A nanobody against auxin-binding protein

An aspartate on a target loop, ringed in the starting model by hydrogen bonds from the nanobody, was the most distinctive residue of this site. The target was auxin-binding protein from Noviherbaspirillum sedimenti, possibly a single domain of it. All structures and effects on binding described here were inferred by computation, and none was observed in an experiment.

Target sequence: MQLQKIYSALAFLAVAGTSGCMSTPADLNLSLNRPTAQNKYVVKVHALADPIAINKMHAWEIQLKSPSGEPVPNARITVDGGMPQHLHGFPTQPKVTRELGDGRYLLEGMKFSMPGWWEIKLTIDSTIGTDKVTFNTLISQPATLARGGASAEKSF

Starting nanobody: QVQLQESGGGLVQPGGSLRLSCTASESISSLEMMGWYRQISGKERELVARINNTGSYIDYSDSVKGRFTITRDNTKNTVYLQMNSLKRGDTAVYYCNALIWRGGRVEDIWGQGTQVTVSS

Predicted complex (target, then binder):
């Protein structure tokens, strides 16, 4: 009598890693209008593209005010960021390319290479002083366009 | 080249209303941000209101919030500014602006302006 199969039941649930399944922190602050870390500025940002498409380069606008609400001109703003859960930065080098007046600045060269949680980190330097702020964005995968109906002619 | 044509300016009494229109010479689907700026005599041009291509983002200057409404009709290539409860301080030349994405850079397009005068 062959007893070679006695322990066959033990081998089955191979160690299935939970790899690749990461969730966004539940309490993430998603406001795009925030004070800087030392309260030297109040900063508002928004994308100029709608929708924001994966791997599409686009621009953002930054509005920079003092805590009393006065526009802050002539600031140097540097941009950094990326995906904290994927340990990479932007696939591009986003930068402020011009001042639009009234404390507003044009940020060009933004690109999100994949869906998920992205940070946008600003370092701001002006006559008021140097300060920092981080914005969080959630970038969605666009839905697959279905063939049929009014949208059938816009297949990708 | 894209051209912007404003209309609807004029003379109005305090508390009155006007509606400005800005029509683009071609499809505005490439115009990611359109809006209105104004130049009060002796001052720099300042933002009044802006709206993105879908209307999901709208920005007003603090001085016009609650009184002015910006809307966009992409089928007519037109942006509107409804101005209610007008004050003497709203007297300015109003300029239509568009930001167009061209060649990997953002470019401004400006209209010629339309005069709004609030006076009794």
């Amino acid at each position: 009598m062959q007893l070679q199969k006695i322990y066959s039941a033990l081998a089955f649930l191979a160690v299935a890693g939970t790899s690749g399944c990461m969730s966004t922190p539940a309490d993430l602050n998603l406001s795009l209008n925030r004070p800087t870390a030392q309260n030297k500025y109040v900063v508002k940002v928004h994308a100029l593209a709608d929708p924001i498409a994966i791997n599409k380069m686009h621009a953002w606008e930054i509005q920079l005010k003092s805590p009393s609400g006065e526009p802050v001109p002539n600031a140097r703003i540097t941009v950094d960021g990326g995906m904290p859960q994927h340990l990479h930065g932007f696939p591009t080098q986003p930068k402020v390319t011009r001042e639009l007046g009234d404390g507003r600045y044009l940020l060009e060269g933004m690109k999100f290479s994949m869906p998920g949680w992205w940070e946008i980190k600003l370092t701001i330097d002006s006559t008021i002083g140097t300060d920092k702020v981080t914005f969080n964005t959630l970038i969605s995968q666009p839905a697959t366009l279905a063939r049929g109906g009014a949208s059938a002619e816009k297949s990708f | 080249q894209v051209q912007l044509q404003e209309s609807g300016g004029g003379l109005v009494q305090p508390g009155g209303s006007l509606r400005l229109s800005c029509t683009a010479s071609e499809s505005i689907s490439s115009l990611e941000m359109m809006g209105w700026y104004r130049q009060i005599s002796g001052k720099e041009r300042e933002l009044v209101a802006r709206i993105n291509n879908t209307g999901s983002y709208i920005d007003y200057s603090d001085s016009v919030k609650g009184r002015f409404t910006i809307t966009r009709d992409n089928t007519k290539n037109t942006v509107y500014l409804q101005m209610n409860s007008l004050k003497r301080g709203d007297t300015a030349v109003y300029y239509c602006n568009a930001l167009i994405w061209r060649g990997g850079r953002v470019e401004d397009i400006w209209g010629q302006g339309t005069q709004v005068t609030v006076s009794s």

Residues are numbered sequentially along each chain, without an antibody numbering scheme. The aspartate was the target's Asp50, and nearby lay its Leu48 and strands bearing His46 and charged residues such as Lys44, Glu61, Arg98 and Arg104. Every replacement was made in the nanobody, each step starting from the best design so far.

The first step changed Asp108 to Asn in CDR3, where the aspartate formed a salt bridge with the target's Arg98. The variant was predicted to destabilize the complex. It could not be placed on the target with confidence, so its contacts were unknown. Asparagine keeps the size of aspartate without the charge, which suggested that the charge mattered beside this basic patch.

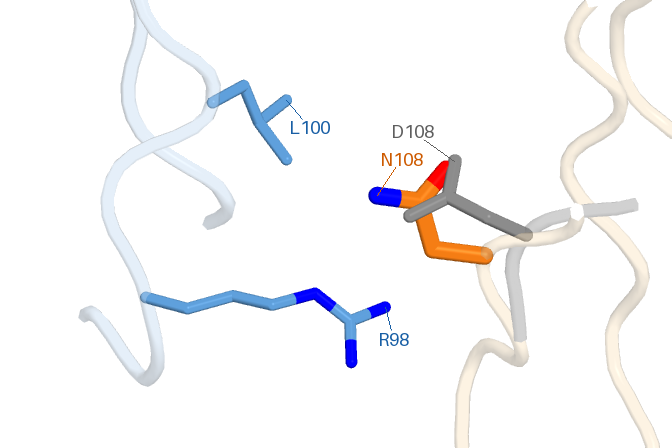
Asp108 to Asn near the target's Arg98 and Leu100, with the old side chain in gray, the new one in orange and target residues in blue. These views use one predicted model apiece and draw its polar contacts as dashes; the text goes by what most predictions agree on, which may be fewer bonds.

Next came Asn52 to Lys and Tyr57 to Asn in CDR2, with Trp101 to Ser in CDR3. On the target, Asn52 had hydrogen-bonded to Asp50, Tyr57 had packed against and hydrogen-bonded to His46, and Trp101 had rested on His58 and Ala59. This design ranked lower and gave no reliable pose. Losing both aromatic rings may have cost packing, but the three effects could not be separated.

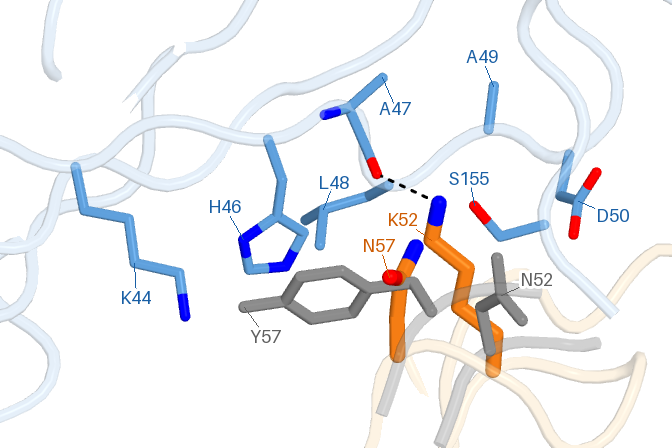
Asn52 to Lys and Tyr57 to Asn, with target residues including Lys44, His46, Leu48 and Asp50.

Asp108 to Arg then reversed the charge of the residue paired with the target's Arg98. The change was expected to reduce affinity. The binding mode became uncertain, plausibly because an attraction had given way to repulsion between arginines.

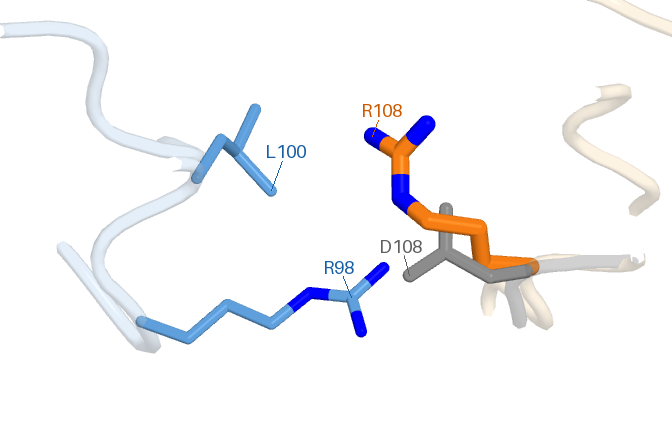
Asp108 to Arg, laid onto the earlier design's pose, beside the target's Arg98 and Leu100.

The following step combined Glu32 to Asp in CDR1, Arg50 to Lys in CDR2 and Asp108 to Leu. Glu32 had only grazed the target's Leu48 and Ala49. Arg50 had formed a salt bridge with the target's Glu61, close to the like charge of its Arg104, and Asp108 had paired with Arg98. A weaker binder was expected, and no dependable pose emerged. The first two replacements preserved charge, so losing the acid at 108 could have been enough, although the others may have contributed.

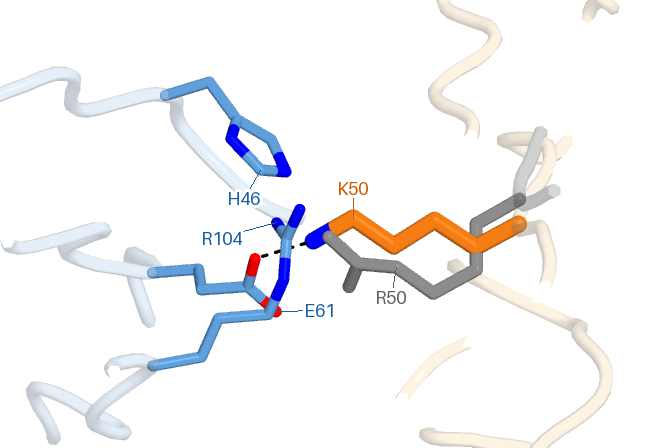
Arg50 to Lys among the target's His46, Glu61 and Arg104.

Arg50 to Glu, Trp101 to Tyr and Asp108 to Tyr were tried together, altering the residues that met the target at Glu61, at His58 and Ala59, and at Arg98, respectively. The combination ranked lower, and its placement was unresolved. It removed the charges needed for both salt bridges and probably set an acid against Glu61, leaving little to be learned about position 101.

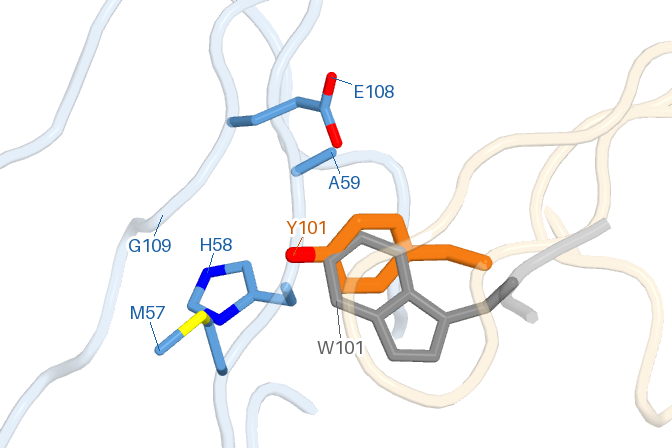
Trp101 to Tyr, with target residues including Met57, His58 and Ala59.

Tyr57 to Ile, made alone, replaced the side chain that lay against the target's His46 and hydrogen-bonded to it. This was predicted to destabilize the complex, and the model settled on no clear pose. Isoleucine has neither a flat ring nor a hydroxyl, so hydrophobic bulk alone was apparently insufficient here.

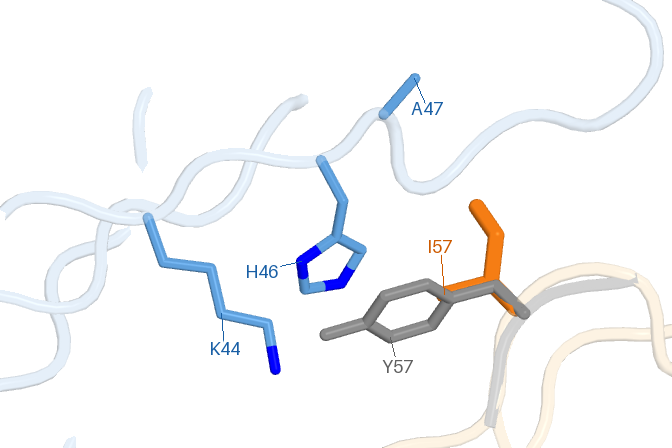
Tyr57 to Ile, laid onto the earlier design's pose, near the target's Lys44, His46 and Ala47.

Another step made Asn53 to Arg, Thr54 to Lys and Tyr57 to Ser, all in CDR2. Asn53 had hydrogen-bonded to the backbone of the target's Asp50, Thr54 had both packed on and hydrogen-bonded to that aspartate, and Tyr57 had engaged His46. Affinity was expected to fall, and no trustworthy pose was found. Positive charges might seem suited to an aspartate, but long, flexible side chains may not reproduce the close fit of short polar ones. Losing the tyrosine was an equally possible cause.

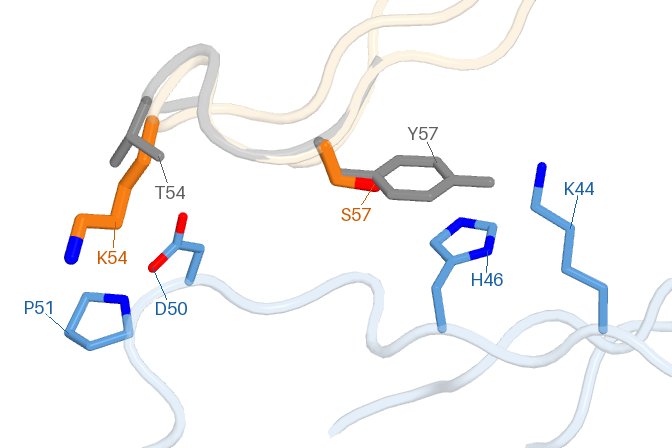
Tyr57 to Ser and Thr54 to Lys, laid onto the earlier design's pose, with the target's Lys44, His46, Asp50 and Pro51.

In CDR1, Met33 to Glu changed a residue that packed against the target's Leu48. It was predicted to stabilize the complex greatly, and this became the best design so far. The glutamate still lay against Leu48 and added a hydrogen bond to the target's His46. That bond probably explained the gain, which came despite the nearby negative charge of the target's Glu61 and the loss of the Asn52 hydrogen bond to Asp50. The salt bridge from Asp108 to Arg98 also disappeared, so that particular pairing was evidently dispensable in this design.

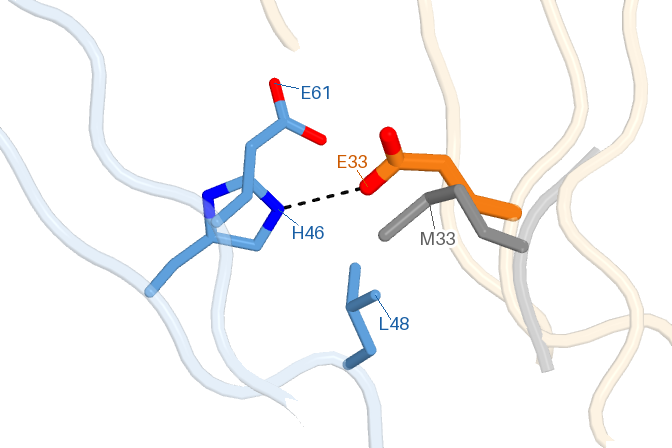
Met33 to Glu beside the target's His46, Leu48 and Glu61.

With Glu33 in place, Trp101 to Leu replaced a ring that now rested on the target's Met57 and His58. The variant ranked about the same and was not carried forward. Leucine touched only His58, while Asp108 regained its salt bridge to Arg98. The large ring seemed to contribute little, unless the restored bridge offset its loss.

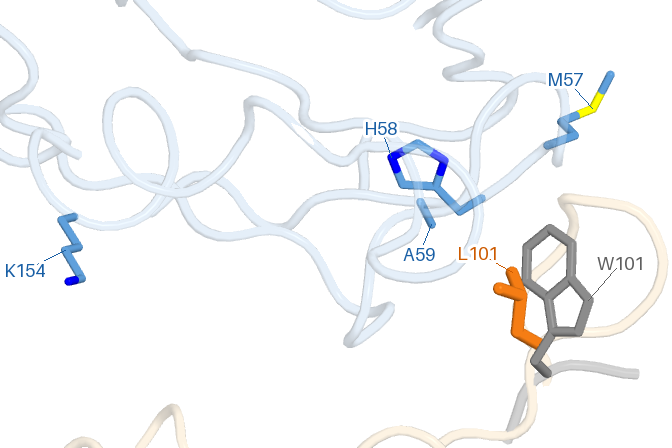
Trp101 to Leu near the target's Met57, His58 and Ala59.

Glu33 to His exchanged the side chain that hydrogen-bonded to the target's His46, packed on Leu48 and sat near Glu61. The result was expected to be a much weaker binder, and it had no convincing pose. Any relief from repulsion with Glu61 was apparently outweighed. A slender carboxylate may reach His46 in a way that a shorter, rigid imidazole cannot, while methionine offered no comparable hydrogen bond.

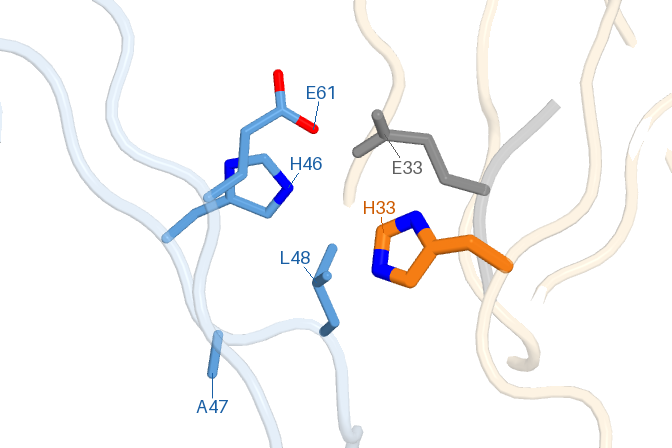
Glu33 to His with the target's His46, Ala47, Leu48 and Glu61.

Ser56 to Val altered a CDR2 residue that hydrogen-bonded to the target's Asp50. It ranked far lower, and the nanobody could no longer be positioned reliably. Valine has no side-chain donor, and its branched hydrocarbon would be a poor neighbor for a carboxylate.

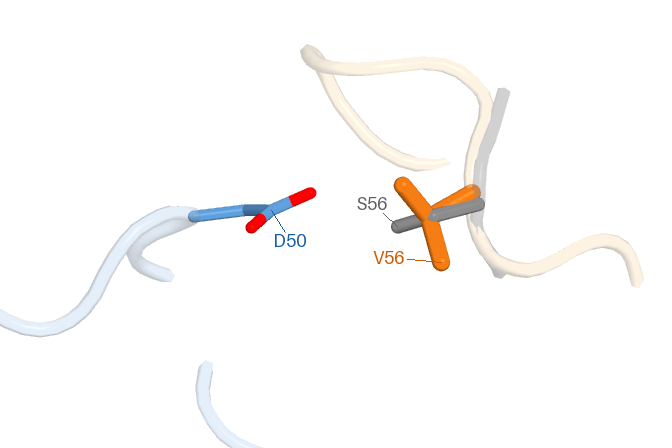
Ser56 to Val, laid onto the earlier design's pose, next to the target's Asp50.

Ser29 to Tyr in CDR1, Thr54 to Ala in CDR2 and Arg102 to Gly in CDR3 followed. Only Thr54 had a steady target contact, packing against Asp50 and hydrogen-bonding to it. Together they were expected to reduce affinity sharply. Alanine kept the packing without the hydrogen bond, and Tyr29 and Gly102 made no lasting contact. Elsewhere, Glu33 gained packing on the target's His46, but Arg50 lost its salt bridge to Glu61. The lost polar contacts were a likely cause, though altered loop shapes could also have mattered.

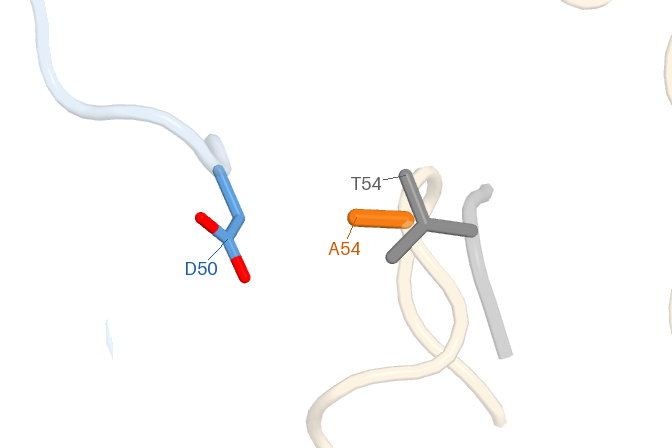
Thr54 to Ala beside the target's Asp50.

Leu31 to Phe changed a CDR1 residue with no consistent contact to the target. The replacement was expected to enhance affinity, and it was kept alongside Glu33 in the best design so far. Phenylalanine made no steady contact either, so the contacts did not explain the gain. It may have helped to shape the loop carrying Glu33.

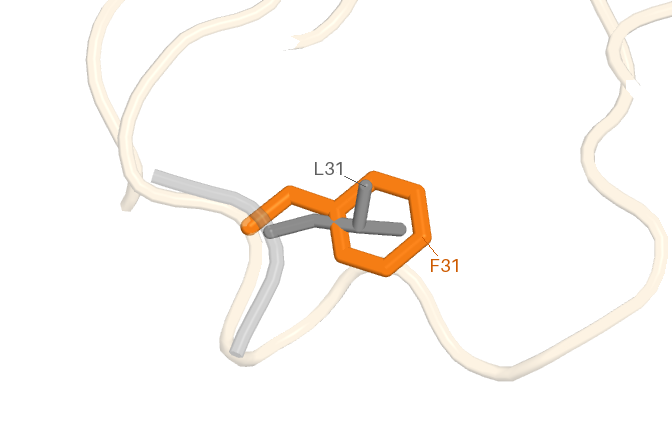
Leu31 to Phe, with no target residue close enough to be drawn.

Ser56 to Asn returned to a side chain hydrogen-bonded to the target's Asp50. Predicted affinity was essentially unchanged, and serine stayed. Asparagine preserved the bond, and Asn52 recovered its own to the same aspartate. Taken with the valine result, this suggested that position 56 needed a small donor, whether hydroxyl or amide.

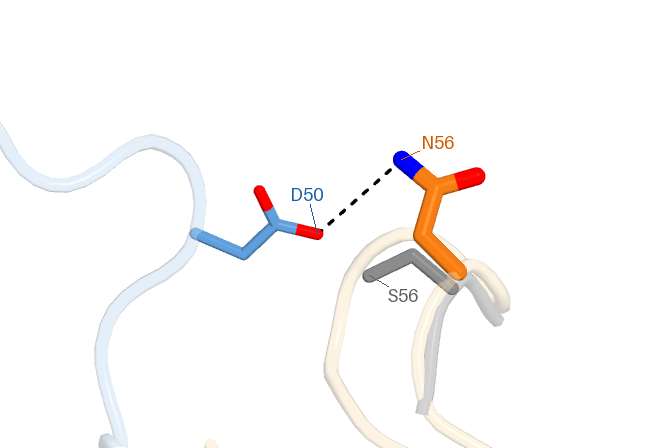
Ser56 to Asn facing the target's Asp50.

Asn52 to Leu and Tyr57 to Thr were then combined with Val106 to Leu in CDR3. Asn52 had only brushed the target's Asp50, and Tyr57 had retained its packing and hydrogen bond with His46. Val106 had packed on the target's Leu106 and made backbone hydrogen bonds to its Arg98 and Glu108. The set was predicted to destabilize the complex severely, leaving the pose undetermined. Losing the tyrosine fitted the earlier results at 57, but either new leucine could have added to the penalty.

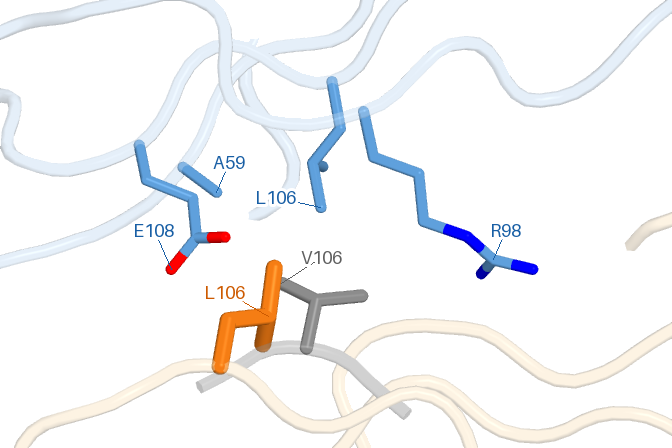
Val106 to Leu among the target's Ala59, Arg98, Leu106 and Glu108.

Glu32 to Leu was made together with Ile100 to Val and Trp101 to Leu in CDR3. Glu32 had packed against the target's Leu48, Ile100 had no steady contact, and Trp101 had lain across Met57, His58 and Ala59. This design was expected to be a stronger binder, and all three replacements were kept. Leu32 packed on Leu48, while Val100 and Leu101 made no persistent contact. In the framework, Tyr37 and Arg45 gained packing on the target's Asp102, with Arg45 also forming a salt bridge to it. Backbone hydrogen bonds between Leu47 and Asp102 and between Val106 and Glu108 were lost, and Arg50 no longer crowded the target's Arg104. A hydrophobic partner for Leu48 and a small shift in pose could both have helped, but no single replacement could be credited.

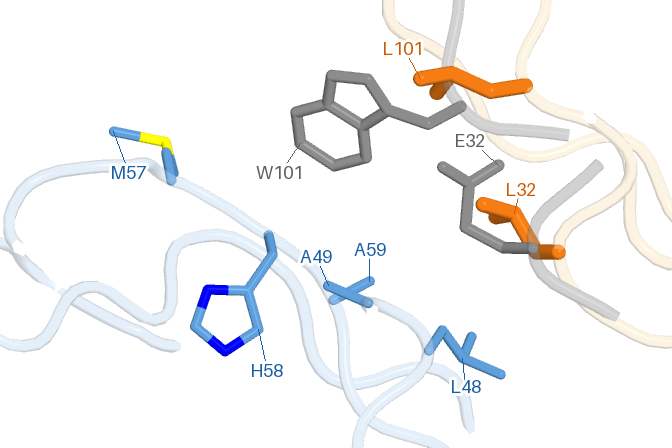
Trp101 to Leu and Glu32 to Leu, with the target's Leu48, Ala49, Met57, His58 and Ala59.

That design was the best overall, carrying Phe31, Leu32, Glu33, Val100 and Leu101. It ranked far higher than the start, and its interface was predicted with confidence.

Final nanobody: QVQLQESGGGLVQPGGSLRLSCTASESISSFLEMGWYRQISGKERELVARINNTGSYIDYSDSVKGRFTITRDNTKNTVYLQMNSLKRGDTAVYYCNALVLRGGRVEDIWGQGTQVTVSS

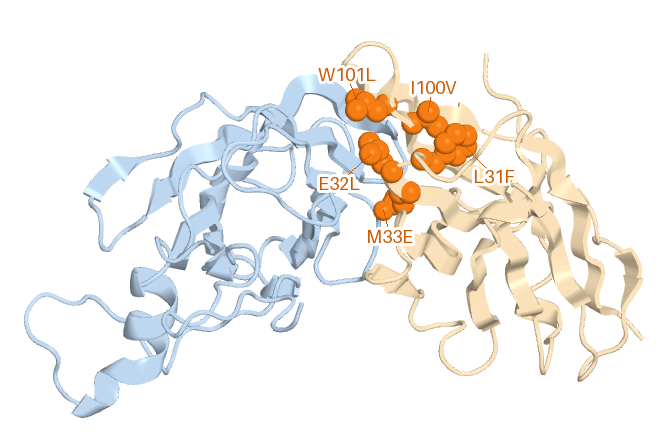
The final complex, with the target in pale blue, the nanobody in pale orange and the side chains that differ from the start as orange spheres.

For this target, the predictions favored a glutamate at binder position 33 and a tyrosine at 57, both hydrogen-bonded to the target's His46. Around its Asp50 they favored short polar side chains: Asn53, Thr54, and serine or asparagine at 56. The target's Leu48 was covered by Leu32, Leu99 and the stem of Glu33, while Phe31 appeared to help indirectly and position 101 did not need tryptophan.

The favored design also matched the surrounding charges, pairing the binder's Arg50 with Glu61, Arg45 with Asp102, Asp59 with Lys44, and Asp108 with Arg104, its partner in the final model. The binder's Tyr37 lay against Asp102 and Arg104, and its Val106 against Leu106, though several of these contacts were never tested alone. The predictions argued against removing or reversing the charge at 108, placing histidine at 33, trading Tyr57 for a smaller nonaromatic residue, or replacing the donors around Asp50 with hydrocarbon side chains.